User: How can a helical minibinder grip a site on Acetivibrio cellulolyticus endoglucanase where strands and loops mix greasy side chains with polar groups that must give up water to be covered?

Target sequence: MQTGFNLSIDTVEGNPGSSVVVPVKLSGISKNGISTADFTVTYDATKLEYISGDAGSIVTNPGVNFGINKESDGKLKVLFLDYTMSTGYISTDGVFANLNFNIKSSAAIGSKAEVSISGTPTFGDSTLTPVVAKVTNGAVNLE

Starting binder: SERERKRRAARAMLDSALETIEEFLEDGEISEENAESMRKAAYAFYVIQLYLADGEEKKAKKFRNGVVKDPSLNLDAIRRIADELAQ

Structure prediction before any mutation:
Amino acid sequence: MQTGFNLSIDTVEGNPGSSVVVPVKLSGISKNGISTADFTVTYDATKLEYISGDAGSIVTNPGVNFGINKESDGKLKVLFLDYTMSTGYISTDGVFANLNFNIKSSAAIGSKAEVSISGTPTFGDSTLTPVVAKVTNGAVNLE
Amino acid sequence: SERERKRRAARAMLDSALETIEEFLEDGEISEENAESMRKAAYAFYVIQLYLADGEEKKAKKFRNGVVKDPSLNLDAIRRIADELAQ
């Protein structure tokens, strides 16, 4: 288990022509929690079609605090802001977002669709102190 | 300077968040009410970061408490404070 704060994207398996969920997780959250998160996910758009993204179970007030948007094919913007400025911080390790993809029927079995963090993710705790994340990228292995 | 670096970083974060919020709204991912709440949070965090960059910890704390408790501290008021601090 890595020490410190981690942002990780799972590696999962899926079949061309079907759908798959790729979890995005936070771990090592300190006692001060996470009050802001702003990051970009890139994914292999030659193999994956983005359907939607849902807030994970750890996200507070997800209907207000959280959003995911496809900026372009292969690029998702993810934003979490605790609107209370106080008690709405994320305090529990776990799934931060679930990314729903269709796997293109043309994608080759035995290949791999990367799902990665682009650039440096920005996180802040409940004191608005920056929190540096160690990043682990993920993928969809096509079977 | 460190103050200037912190203020530039705060602005970059604000601009990124606002752009993302408007994209969410345009694509139907959030309601107008949700977008308004997110804009308010984004600007409020920006103001706090500017105060902290300037060493104004007491003002940052007072402002943070005001955002929670003071209904007159709405989005328009927070924007005006942000504009004044950014000068």
């Amino acid at each position: 288990m890595q020490t410190g704060f981690n942002l990780s994207i799972d590696t999962v398996e899926g079949n061309p022509g079907s759908s798959v969920v790729v979890p995005v997780k936070l771990s090592g959250i300190s006692k001060n929690g996470i009050s802001t998160a702003d990051f970009t996910v890139t994914y292999d758009a030659t193999k994956l079609e983005y359907i939607s993204g849902d807030a994970g179970s750890i996200v507070t007030n997800p209907g207000v605090n959280f959003g995911i948007n496809k900026e372009s094919d292969g690029k998702l913007k993810v934003l979490f802001l605790d609107y209370t400025m106080s008690t709405g911080y994320i305090s529990t390790d776990g799934v931060f977002a679930n990314l729903n993809f269709n796997i293109k029927s043309s994608a080759a079995i035995g290949s791999k669709a990367e799902v990665s963090i682009s650039g440096t993710p920005t996180f802040g705790d409940s004191t608005l102190t920056p929190v540096v994340a160690k990043v682990t990228n993920g993928a969809v292995n096509l079977e | 300077s460190e103050r200037e670096r912190k203020r530039r970083a705060a602005r970059a974060m604000l601009d990124s968040a606002l752009e993302t919020i408007e994209e969410f709204l345009e694509d139907g991912e959030i309601s107008e009410e949700n977008a308004e709440s997110m804009r308010k949070a984004a600007y409020a965090f920006y103001v706090i970061q500017l105060y902290l960059a300037d060493g104004e910890e007491k003002k940052a704390k007072k402002f943070r408490n005001g955002v929670v408790k003071d209904p007159s501290l709405n989005l328009d008021a927070i924007r005006r404070i942000a504009d004044e601090l950014a000068q």

Expert: It has to cover the greasy parts while finding partners for the polar groups it buries. Every structure and outcome here is a prediction, with no binding measurements behind it. Each variant mutates the binder and is compared with the parent sequence, the best design so far.

User: What does Glu29Arg + Phe45Ala do? Glu29 grazes target Ile68 and Asn69; Phe45 packs against target Thr36, Leu81, Met85 and Leu128.

Expert: Predicted affinity decreases sharply, and no reliable binding arrangement emerges. Removing the ring probably empties a hydrophobic patch, though Glu29Arg may contribute.

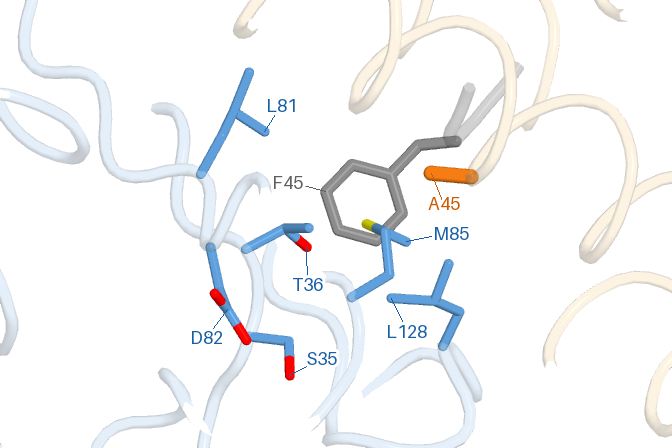
Phe45Ala beside target Leu81, Met85 and Leu128, with the old side chain gray, the new one orange and target residues blue. Only one of the repeated predictions is pictured each time, with dashes for its possible hydrogen bonds; the text follows the consensus of the predictions, so the two can differ.

User: And Val68Phe? The valine brushes target Thr84, Met85 and Ser86.

Expert: Predicted binding is greatly reduced, leaving the complex uncertain. A ring may be too bulky beside this loop.

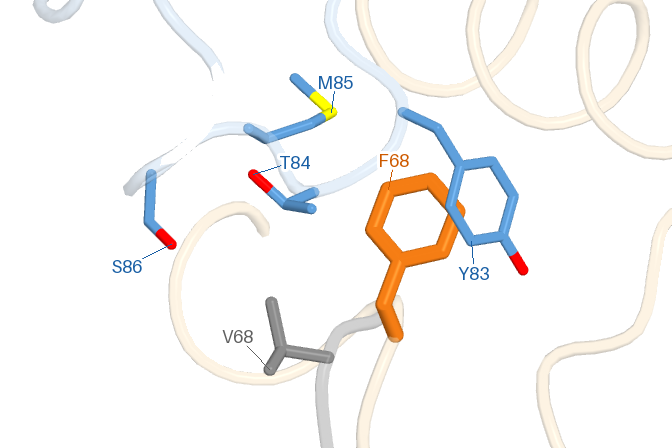
Val68Phe near target Thr84, Met85 and Ser86.

User: Glu23 sits near the like charge of target Glu71. What about Glu23Arg?

Expert: Predicted affinity decreases. Arginine rests against target Glu71, and opposite charges should attract, so the contacts don't explain the loss.

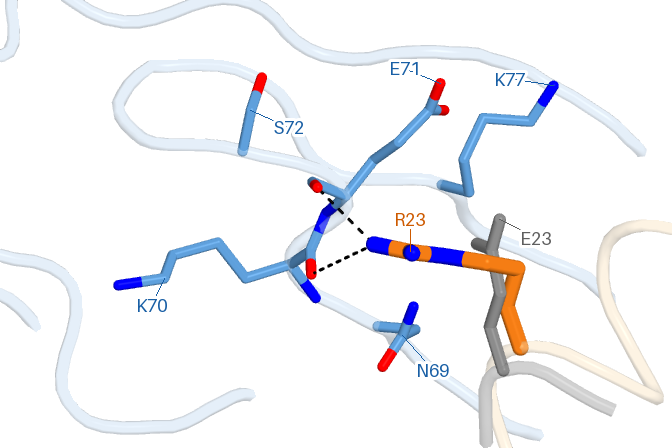
Glu23Arg near target Glu71 and Lys77.

User: Asp27 touches and hydrogen-bonds to target Asn69. How does Asp27Ser fare?

Expert: Predicted binding is essentially unchanged, and the parent stays. Serine makes no lasting target contact, suggesting that the bond is worth little.

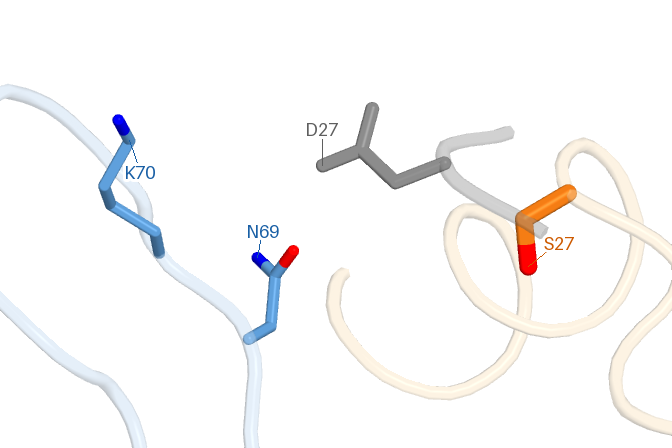
Asp27Ser beside target Asn69 and Lys70.

User: What about Glu23Leu + Met38Phe? Glu23 neighbors target Glu71, while Met38 skims target Val64, Asn65, Leu79 and Leu81.

Expert: The pair reduces predicted binding. Leu23 only grazes target Asn69, while Phe38 presses against the residues methionine skimmed. Closer contact doesn't ensure a better fit, though either mutation could be responsible.

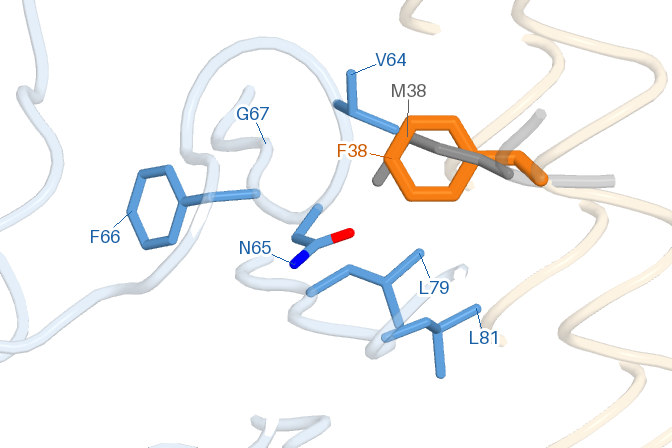
Met38Phe among target Val64, Asn65, Leu79 and Leu81.

User: And Ala42Val + Phe45Leu? Ala42 lightly touches target Leu81, part of the patch under Phe45.

Expert: Predicted affinity decreases steeply, with no dependable placement of the binder. Leucine may not replace a broad, flat ring, or valine may crowd the site.

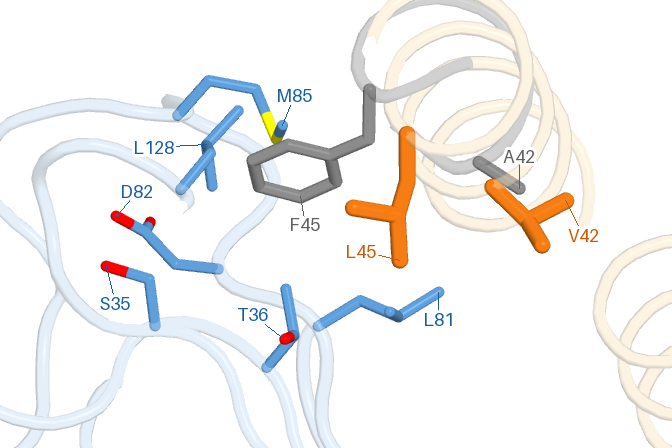
Phe45Leu + Ala42Val near target Thr36, Leu81 and Met85.

User: Asn34 just reaches target Gly63 and Val64. What does Asn34Lys do?

Expert: Predicted affinity increases greatly, making this the parent sequence. Lysine lies against both residues and hydrogen-bonds to the backbone of target Pro62, Gly63 and Phe66. Its length probably brings a positive tip to carbonyl oxygens at the end of a short helix. Binder Val68 also settles against target Thr84.

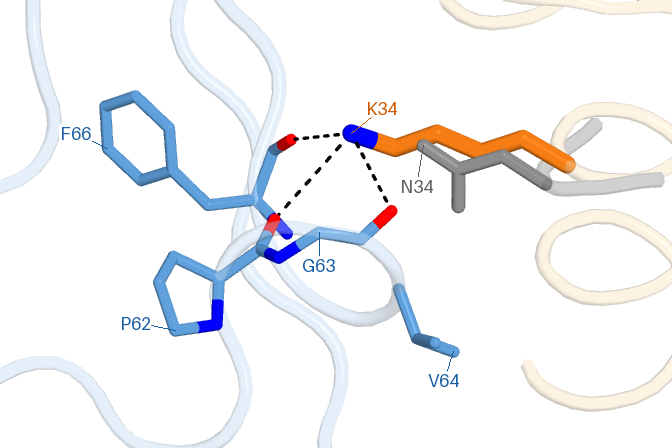
Asn34Lys with target Pro62, Gly63, Val64 and Phe66.

User: What about Ile48Leu + Ile78Val? Ile48 now contacts target Leu128, and Ile78 has no persistent target contact.

Expert: Predicted binding is improved, and both mutations carry forward. Leu48 touches target Met85 and Leu128, binder Leu52 gains contact with that same leucine, and Val78 stays off the interface. Leucine's shape may suit the patch better, but its effect isn't isolated.

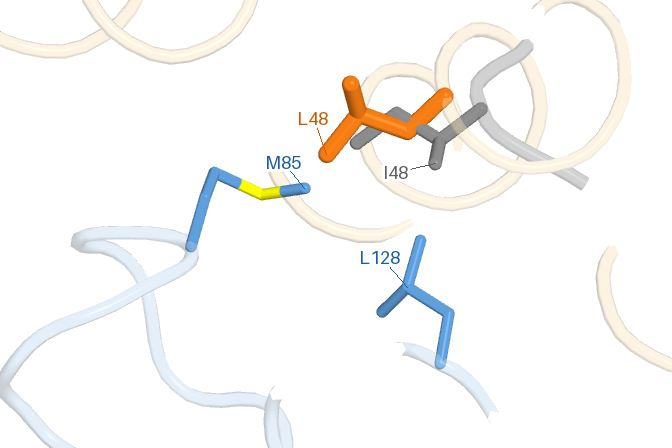
Ile48Leu beside target Met85 and Leu128.

User: And Met13His + Arg64Leu? Met13 rests on target Thr36; Arg64 contacts target Met85 and Ser86, hydrogen-bonding to the former's backbone.

Expert: There is a large decrease in predicted affinity. His13 shifts to target Thr122, and Leu64 touches target Met85 without hydrogen-bonding. Binder Ala17, Leu48 and Gln49 also lose contacts, so the pair may loosen the wider interface.

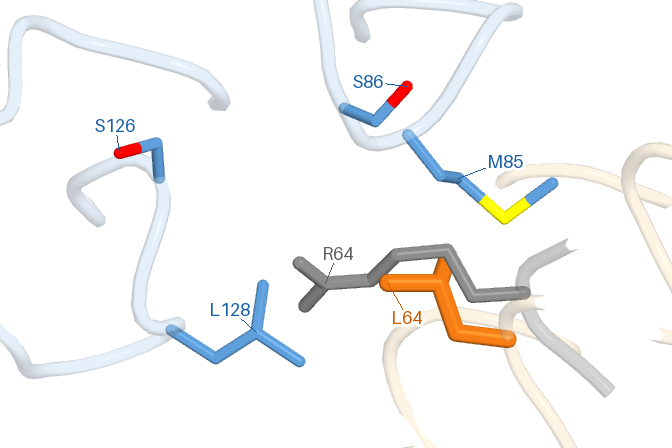
Arg64Leu near target Met85, Ser86 and Ser126.

User: How about Lys34Phe + Met38Ile? Lys34 bonds to the backbone of target Gly63 and Phe66, and Met38 now lies on target Leu79.

Expert: Predicted binding is severely reduced, and the model finds no convincing complex. Phenylalanine cannot donate lysine's hydrogen bonds, a likely cost, though branched isoleucine may also fit poorly.

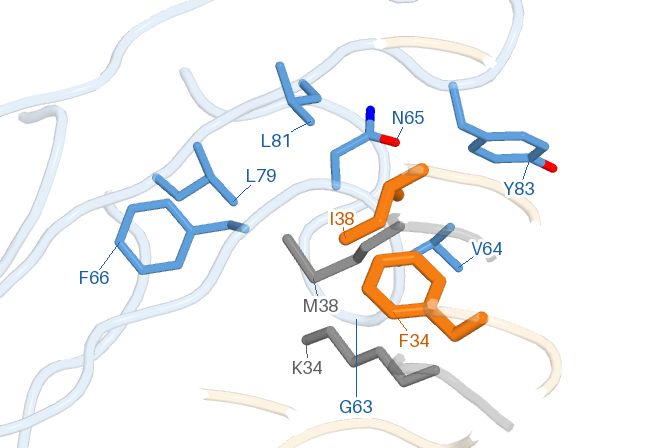
Lys34Phe + Met38Ile near target Gly63, Phe66 and Leu79.

User: What happens with Ala44Asn + Phe45Ala? Both touch target Met85, and the ring also covers target Ser35, Thr36, Leu81, Asp82 and Leu128.

Expert: Predicted affinity decreases markedly. Asn44 bonds to the backbone of target Tyr83, but Ala45 keeps only target Met85, and binder Leu52, Arg64 and Val67 lose contacts. The new bond probably cannot repay so much lost packing.

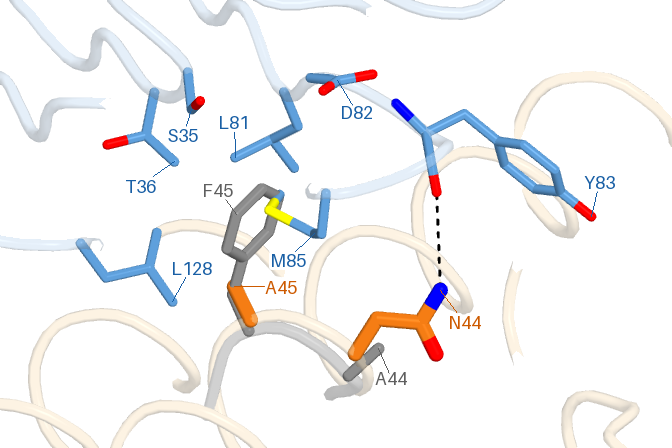
Phe45Ala + Ala44Asn beside target Leu81, Tyr83 and Met85.

User: And Glu29Ser + Met38Thr? Glu29 leans on target Ile68 and Asn69, and Met38 on target Leu79.

Expert: This variant's predicted binding is much reduced. Ser29 hydrogen-bonds to target Asn69 and Thr38 to target Tyr83. However, binder residues 17 and 38 leave target Leu79, and Lys34 trades its backbone bond from target Phe66 to Val64. The binder may be shifting into a poorer fit.

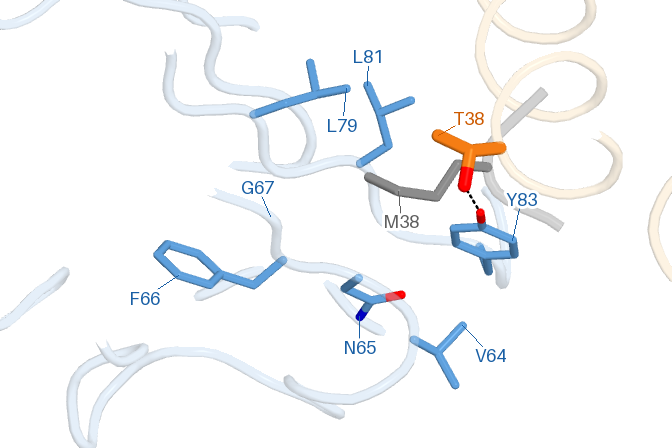
Met38Thr near target Leu79, Leu81 and Tyr83.

User: What about Phe24Met + Phe45Tyr? Phe24 covers target Gly67, Ile68, Asn69, Lys77 and Leu79; Phe45 occupies the patch around target Leu81.

Expert: Predicted affinity increases, and both join the parent sequence. Met24 retains target Gly67, Ile68 and Asn69. Tyr45 preserves most of the ring's packing and hydrogen-bonds to the backbone of target Asp82. Its hydroxyl plausibly satisfies a polar group at the patch's edge, though methionine may share the credit.

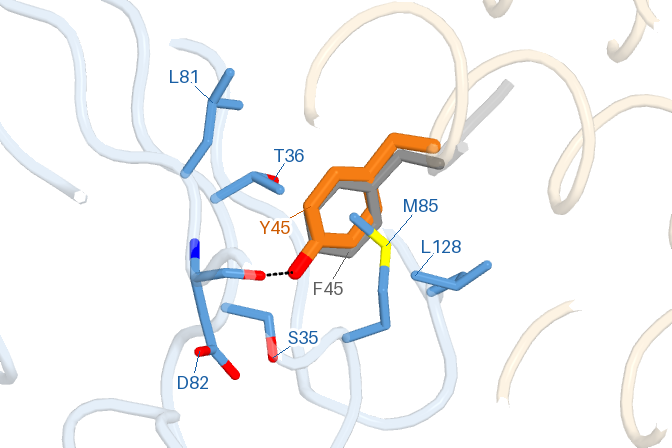
Phe45Tyr with target Leu81, Asp82, Met85 and Leu128.

User: Ser37 grazes target Val64. Does Ser37Asn matter?

Expert: Predicted binding stays about the same, so serine remains. Asparagine reaches target Tyr83, apparently to little benefit.

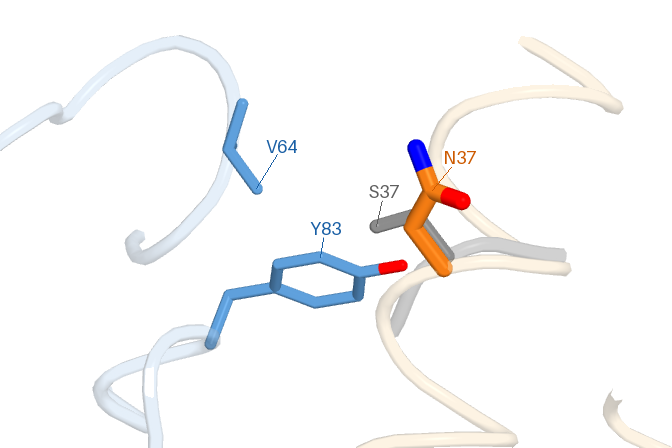
Ser37Asn near target Val64 and Tyr83.

User: And Thr20Ser + Tyr45Gln? Thr20 bonds to target Lys77 and touches target Leu79; Tyr45 fills its patch and bonds to target Asp82.

Expert: Predicted affinity decreases. Ser20 scarcely reaches either partner. Gln45 hydrogen-bonds to target Thr36 and touches target Met85, but gives up target Leu81, Asp82 and Leu128. Thinner hydrophobic coverage at either position could explain it.

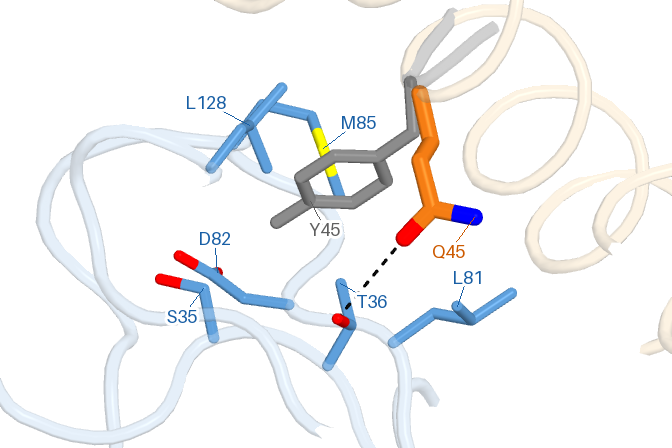
Tyr45Gln among target Thr36, Leu81 and Met85.

User: Arg64 now lies against target Met85 and bonds to the backbone of target Ser126. What does Arg64Thr do?

Expert: It reduces predicted binding drastically. Threonine still touches target Met85 but loses the hydrogen bond, probably because it is too short to reach the backbone.

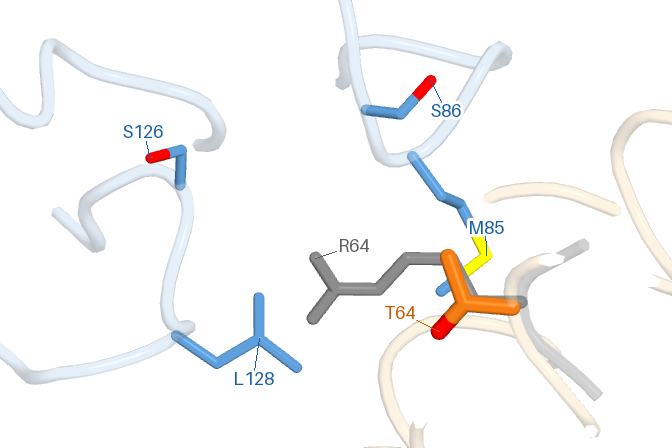
Arg64Thr beside target Met85 and Ser126.

User: How about Lys34Arg + Arg64Gln? Lys34 bonds to the backbone of target Pro62, Gly63 and Phe66, and Arg64 to that of target Ser126.

Expert: Predicted binding is reduced. Arg34 keeps bonds to target Gly63 and Phe66 but loses contact with target Pro62 and Val64. Gln64 bonds to the backbone of target Met85 instead. Lysine's compact tip may fit better, or arginine's reach and charge may be missed at 64.

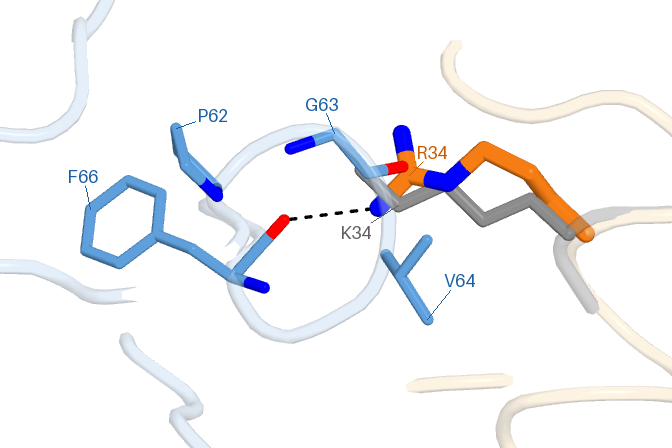
Lys34Arg with target Pro62, Gly63, Val64 and Phe66.

User: Which design is best overall?

Expert: The one carrying Phe24Met + Asn34Lys + Phe45Tyr + Ile48Leu + Ile78Val. Its predicted binding is greatly improved over the start, and its interface is modelled with confidence.

Final binder: SERERKRRAARAMLDSALETIEEMLEDGEISEEKAESMRKAAYAYYVLQLYLADGEEKKAKKFRNGVVKDPSLNLDAVRRIADELAQ

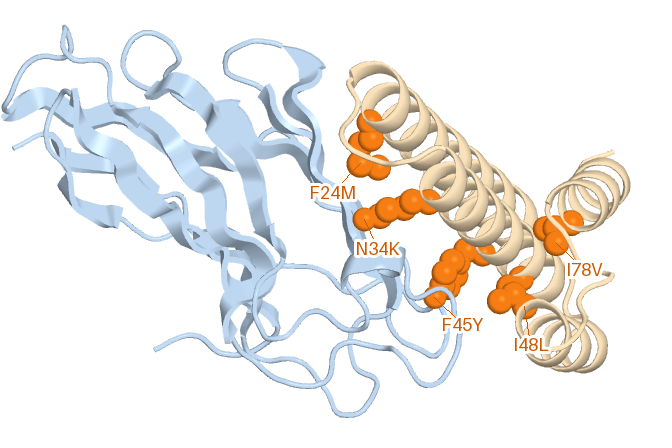
The whole final complex, with the target pale blue, the binder pale orange and side chains that differ from the start as orange spheres.

User: So what does this target want from a binder?

Expert: The predictions favor hydrophobic packing flanked by long side chains that hydrogen-bond to the target's backbone. The clearest cases are binder Lys34, reaching target Pro62, Gly63 and Phe66, and binder Arg64, spanning target Met85 and Ser126.

They also favor an aromatic ring at binder position 45 over target Leu81, Met85 and Leu128, with Leu48 alongside, and Thr20 and Met38 against target Leu79. The best design has tyrosine at 45 and methionine at 24. These preferences rest on paired mutations, so they are less certain.

Binder positions 27 and 37 tolerate the polar swaps tried. The predictions argue against phenylalanine at 68, shortening Arg64, reversing the charge at 23 merely because target Glu71 is near, and giving up hydrophobic packing for a new hydrogen bond.